Stepwise substitutions in a nanobody against an Actinomycetes ATP-binding protein

The target is an ATP-binding protein from Actinomycetes, possibly a single domain of it: MEVKIGVTDSSRELVISSAQTPDEVEKLVTTALSQGSDQPGLLSLTDEKGRRFLVQTAKIAYVEIGIADSRRVGFGIGSDAATGAS

The starting nanobody, numbered sequentially along the chain, is: QVQLVESGGGSVQAGGSLRLSCAASGVTSSILNMGWFRQAPGKQREFVAAINIRDDGTYYADSVKGRFTITRDNAKNTMYLQMDSLKPEDTAVYYCNAFVLSYSRKFKPYWGQGTQVTVSS

Nothing here has been measured, and all structures and effects on binding come from a structure prediction model.

The first step puts R105L and K106L into the nanobody's CDR3, and predicted binding is weaker than for the starting design, which remains the incumbent, or best design so far. In that design, R105 makes a backbone hydrogen bond with target I65 and rests against target I67, while K106 lies along target Y62 and E64. The double variant has no reliable modelled pose. Leucine can still make backbone bonds, so the trouble may be the loss of long, positive side chains beside an acidic surface, though the two substitutions cannot be judged separately.

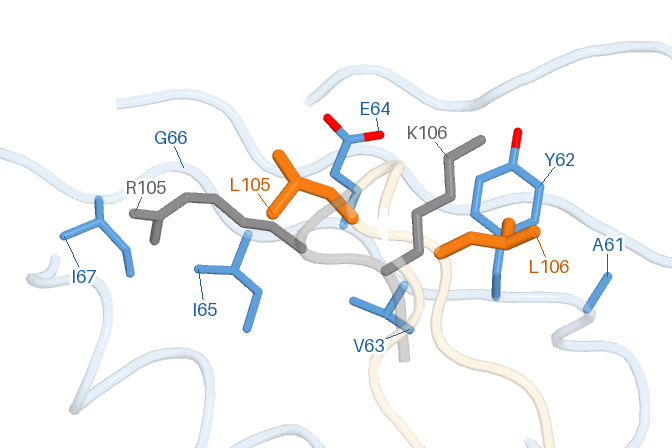
R105L and K106L, laid onto the earlier pose by target A61 through I67, with old side chains gray, new ones orange and target residues blue. Each close-up shows one of several predicted models, with close polar atoms joined by dashes; the text goes by what most predictions agree on, which may be fewer bonds.

L32G, in CDR1, also gives a poorer predicted binder. Nanobody L32 touches E26 on a target helix, and with glycine there the model cannot settle on a binding mode. Removing the side chain altogether may leave the loop too flexible or too poorly supported.

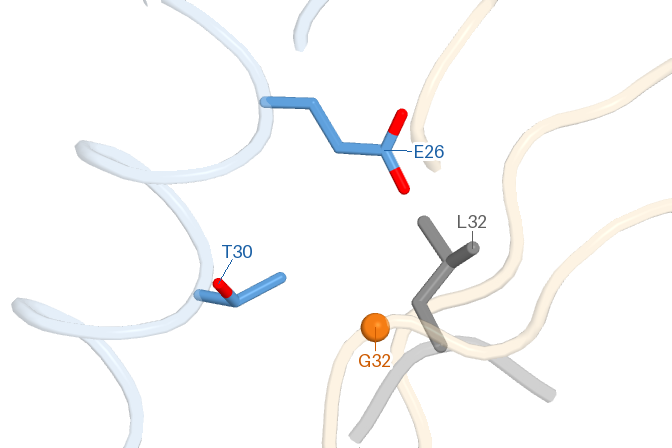
L32G with target E26 and T30.

With F99E in CDR3, the predicted effect is negative. The nanobody's phenylalanine sits against target L33 and I60, a hydrophobic patch that suits an aromatic ring. The glutamate variant cannot be placed with confidence, plausibly because burying a charge there costs hydration and offers no polar partner in return.

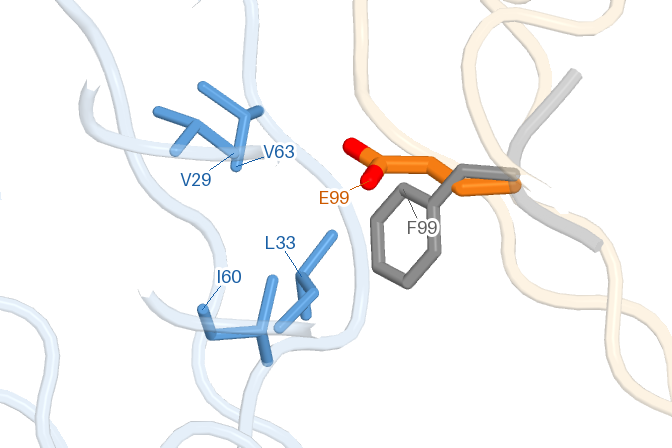
F99E, laid onto the earlier pose near target V29, L33, I60 and V63.

The next step pairs F99V with S104N, both in CDR3, and is inferior by the score. Nanobody S104 only grazes target E64, whereas F99 has real contact with target L33 and I60. No dependable pose emerges. The smaller residue at 99 is the natural suspect, but this pair alone cannot establish that.

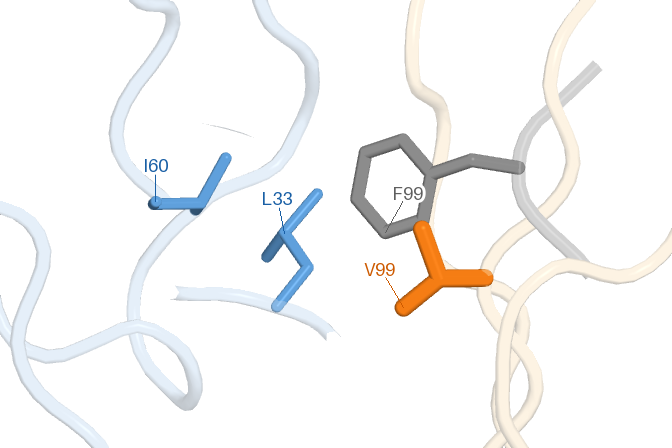
F99V with target L33 and I60.

F99V on its own likewise weakens predicted binding. The pose is again uncertain, so S104N is not needed to produce a loss. Valine is hydrophobic but short, which suggests that this position needs enough reach to cover target L33 and I60 as well as a nonpolar surface.

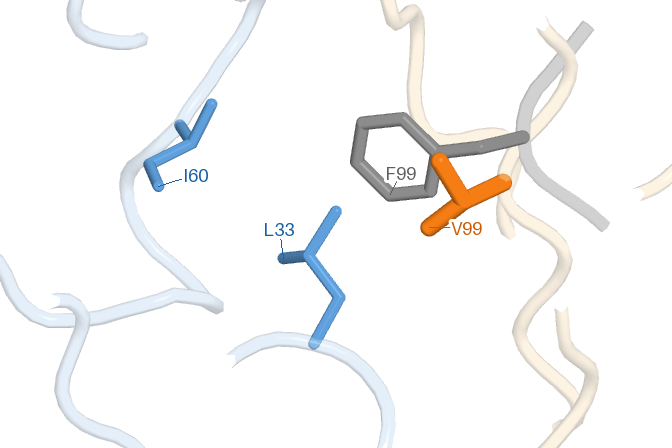
The single substitution F99V beside target L33 and I60.

Combining Y59W in CDR2 with F99D makes a poorer predicted binder. Nanobody Y59 leans on target S34, and what tryptophan does there is unknown because the complex is not reliably modelled. Aspartate at 99 is both short and charged, so it could account for the result without any harm from the tryptophan.

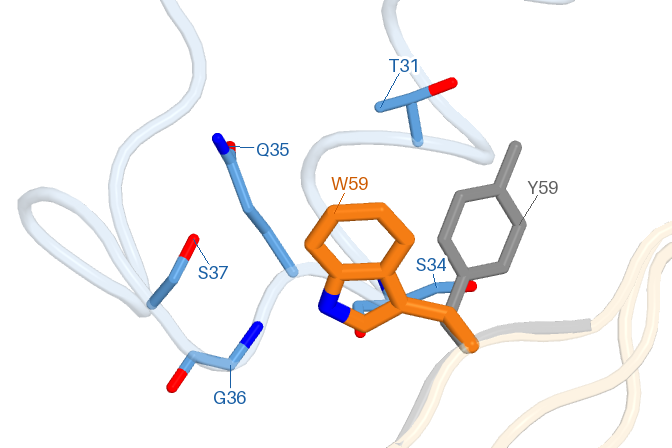
Y59W, laid onto the earlier pose near target T31, S34, Q35, G36 and S37.

Predicted binding is weaker with K106G. The nanobody's lysine lies over Y62 and E64 on a target strand, where its hydrocarbon stem suits the ring and its charge complements the acid. The glycine variant yields no trustworthy pose. It probably gives up that contact and also loosens the CDR3 backbone, which bonds to the strand on either side of this position.

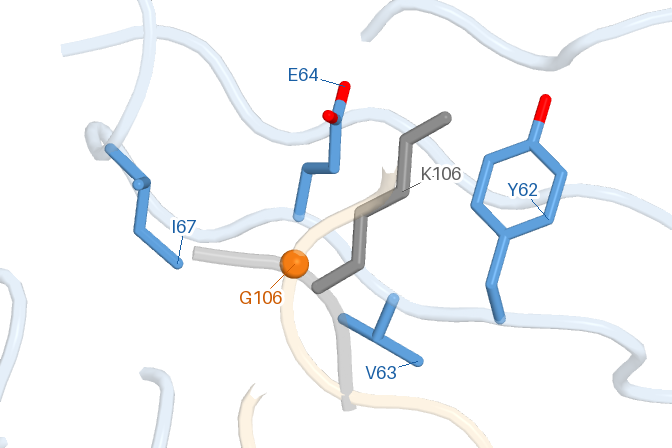
K106G with target Y62, V63, E64 and I67.

P109W, further along CDR3, has a negative predicted effect. The nanobody's proline only brushes target I60 and A61, and the model finds no convincing arrangement for the tryptophan variant. So little contact does not explain the loss, although a bulky ring might crowd the site or the loop might miss proline's rigidity.

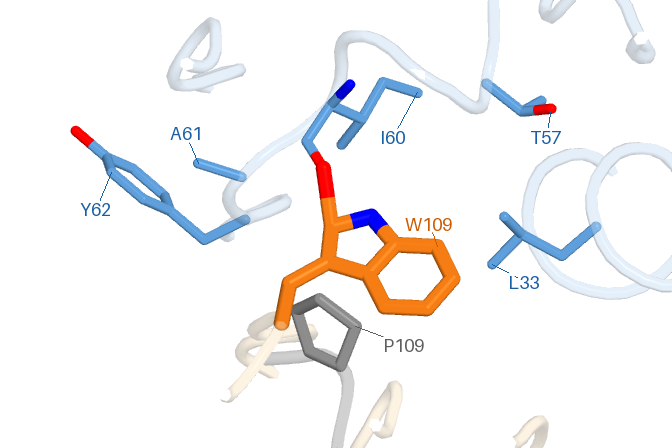
P109W with target L33, T57, I60, A61 and Y62.

F107Q is inferior by the score. Nanobody F107 hydrogen-bonds through its backbone to target V63, and its ring lies against target V63 and I65. With glutamine the placement becomes uncertain. The backbone groups are still available, so the likely problem is a polar amide facing hydrophobic side chains.

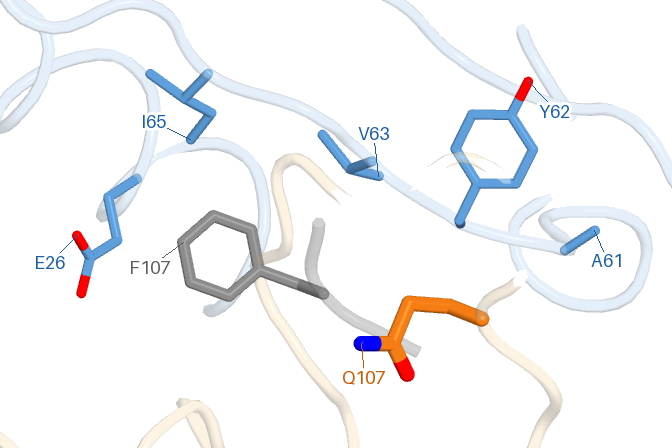
F107Q, laid onto the earlier pose near target E26, A61, Y62, V63 and I65.

N33M in CDR1, together with P109L, leaves predicted binding about the same, and neither is kept. Methionine retains the asparagine's contact with target T30 but loses its hydrogen bond to target S34. The new leucine reaches target L33, I60 and V63 and forms a backbone bond with V63. The pose shifts, bringing nanobody R45, F47 and F99 against target A58, L33 and V29 respectively. Meanwhile nanobody K106 leaves target Y62, and F107 loses its own backbone bond to target V63. It looks like an even exchange of contacts.

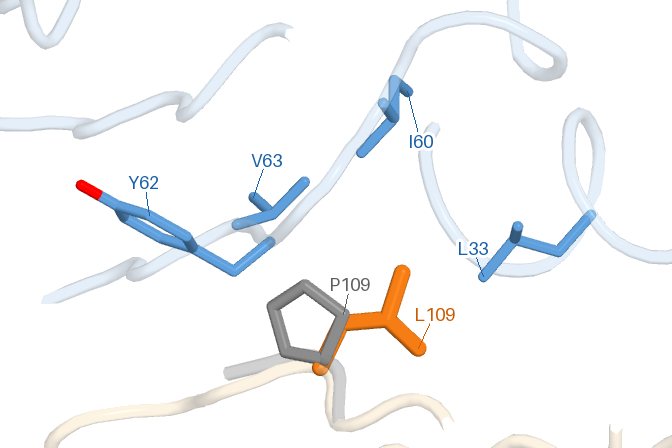
P109L near target L33, I60, Y62 and V63, with the old nanobody laid onto the new pose.

F107L with K108R is also roughly neutral by the score, so the starting design is still the incumbent. Leucine keeps the backbone bond and side-chain contact with target V63 but no longer reaches target I65. Arginine settles against target Y62, which the lysine hardly touched. Set beside F107Q, this suggests that nanobody position 107 accepts another sizeable hydrophobic residue, though the arginine may be offsetting a cost.

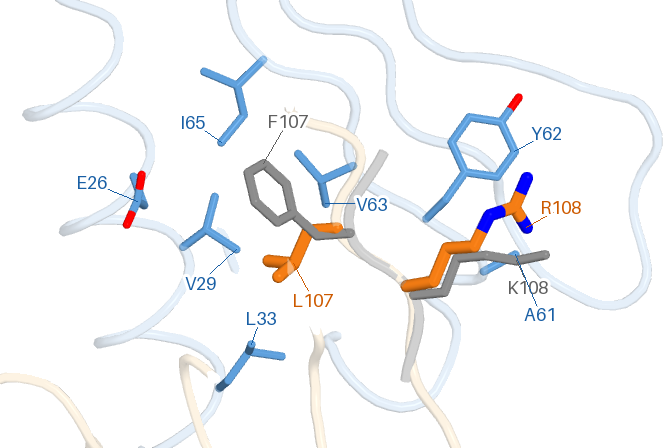
F107L and K108R with target E26, V29, L33, A61, Y62, V63 and I65.

With L32V, predicted binding is much stronger, and this variant becomes the incumbent. The valine itself gives up leucine's contact with target E26 and only skims target T30. The pose shifts, however: nanobody N33 now hydrogen-bonds to the backbone of target L33, and framework F37 meets target T57 and A58, while framework F47 leaves target Q35. The benefit therefore seems indirect, with a smaller side chain letting the nanobody seat better. Since valine also loses the E26 contact, glycine's earlier result more likely reflects a need for some side chain to shape the loop.

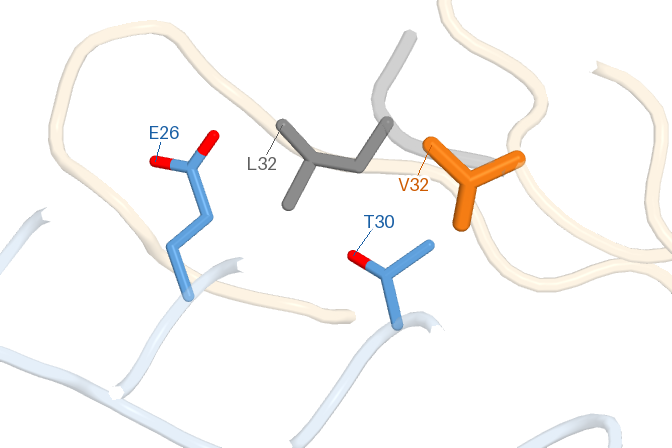
L32V with target E26 and T30.

On this new background, K108I plus P109I gives a much poorer predicted binder. In the incumbent, K108 is barely in contact with target A61 and Y62, and P109 rests on target A61. The variant has no well-defined pose. Adjacent beta-branched residues may distort this end of CDR3, but the effect cannot be assigned to either one.

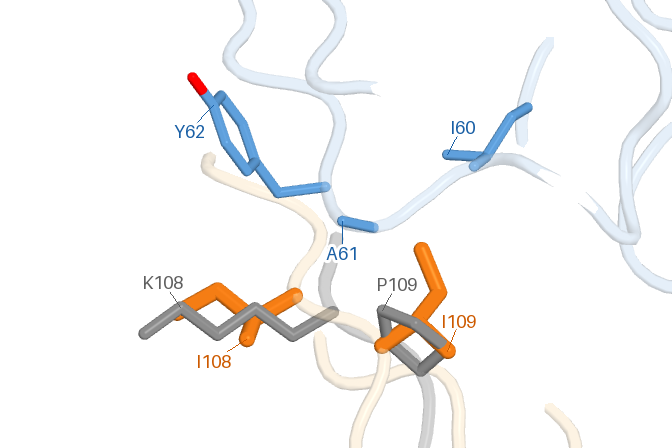
K108I and P109I with target I60, A61 and Y62.

T28I in CDR1 and V100T in CDR3 together have a positive predicted effect, and both join the incumbent. Neither position holds a steady contact with the target before or after, and the only contact change is that nanobody F99 no longer touches target T57. The contacts do not explain the gain. An effect on loop shape is possible, from either substitution or both.

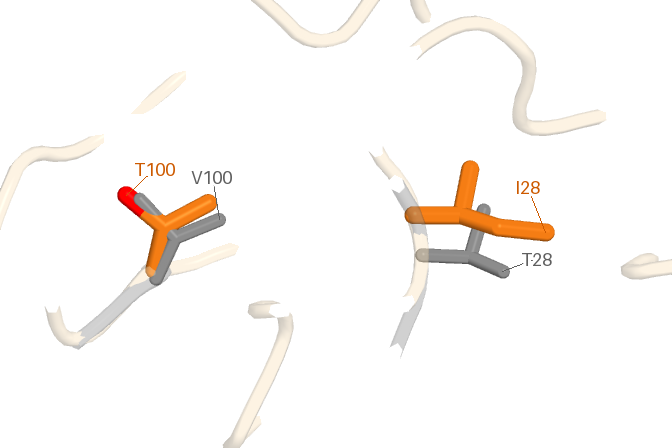
T28I and V100T, with no target residue close enough to be drawn.

Y59V with F99L makes predicted binding far weaker. The incumbent's Y59 lies against target S34 and Q35, whereas valine scarcely reaches Q35. Leucine at 99 keeps target L33 but trades target I60 for T30 and S34. In the shifted pose, nanobody N33 moves from target L33 toward S34, F47 regains target Q35, and F37 and R45 both lose target A58. The nanobody appears to slide toward the end of the helix. That fits a role for phenylalanine in holding target I60, although the valine may contribute too.

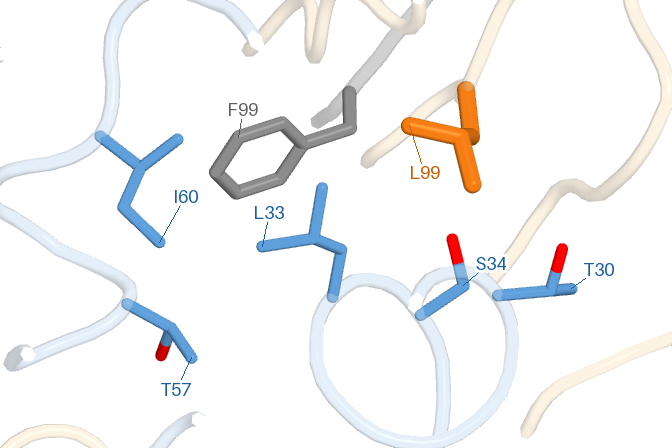
F99L with target T30, L33, S34, T57 and I60.

Y59G combined with Y103E is superior by the score and becomes the incumbent. Glycine gives up the tyrosine's side-chain contacts with target S34 and Q35 and instead makes a backbone-to-backbone hydrogen bond with S34. Nanobody position 103, in CDR3, has no steady target contact as either residue, and nanobody R45 loses target A58. Removing the ring may let CDR2 approach the helix end closely enough to bond, but Y103E could share the credit.

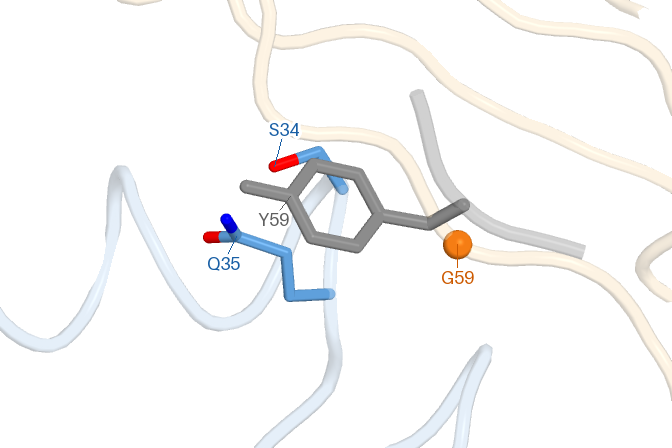
Y59G with target S34 and Q35.

P109M produces a far poorer predicted binder. Methionine keeps proline's contact with target A61, adds a backbone bond to it and reaches target I60, while nanobody R105 gains a hydrogen bond to the backbone of target P22. These added contacts do not account for the drop. Proline may help set the loop's shape, though the neutral result with P109L and N33M shows that it is not indispensable in every background.

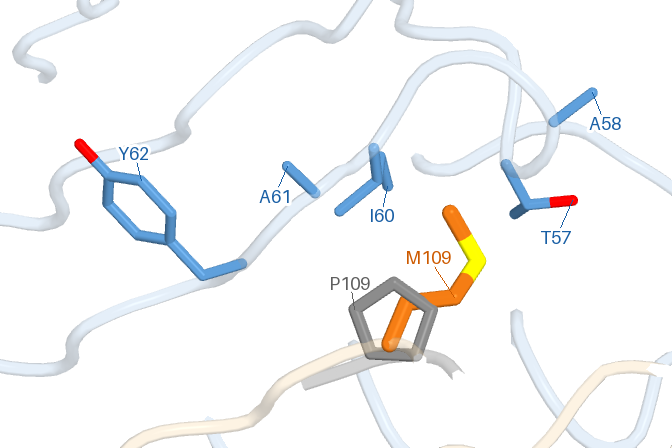
P109M with target T57, A58, I60, A61 and Y62.

A50L, in CDR2, has a strongly negative predicted effect and is not kept. Leucine touches target S34 just as alanine does, and nanobody N52 now touches it too. However, nanobody G59 loses its backbone bond to target S34, and F37 loses target T57. The larger side chain probably acts as a wedge where the two proteins need to sit close.

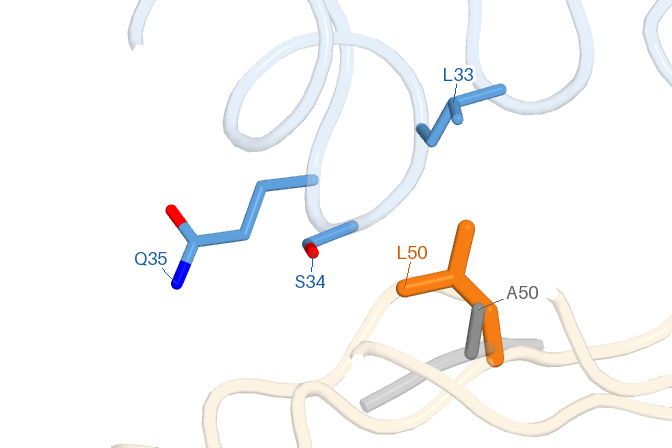
A50L with target L33, S34 and Q35.

The best design overall carries T28I, L32V, Y59G, V100T and Y103E. It is a much better predicted binder than the start, and its interface is modelled with confidence. Its sequence is: QVQLVESGGGSVQAGGSLRLSCAASGVISSIVNMGWFRQAPGKQREFVAAINIRDDGTGYADSVKGRFTITRDNAKNTMYLQMDSLKPEDTAVYYCNAFTLSESRKFKPYWGQGTQVTVSS

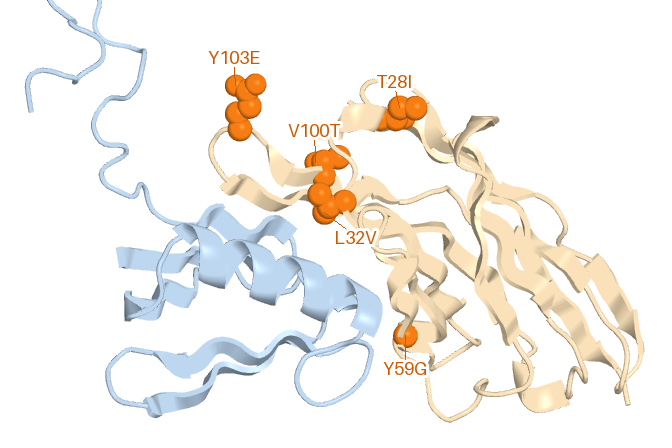
The final complex, with the target pale blue, the nanobody pale orange and side chains that differ from the start shown as orange spheres.

Against this target, the predictions favor a CDR3 that pairs with the exposed strand and covers the hydrophobic surface between it and the helix. In the best design, nanobody R105 and F107 make backbone bonds with target I65 and V63. Long, positive side chains suit positions 105 and 106: R105 forms salt bridges with target D23 and E26, and K106 lies over target Y62 and E64. Position 107 calls for a sizeable hydrophobic residue facing target V29, L33 and V63, and position 99 does best with phenylalanine against target L33 and I60. Proline is the safest choice at 109, beside target A61.

Around the end of the target helix, the predictions favor small residues and a close approach. That means valine at nanobody position 32, alanine at 50 and probably glycine at 59, with N33 and G59 bonding to the backbone of target L33 and S34. Framework F37 adds support on target T57 and A58, and F47 on target P40 and G41. The predictions argue against charged or short residues at 99, a polar one at 107, glycine at 32 or 106, and added bulk at 50, even when a substitution appears to bring new contacts.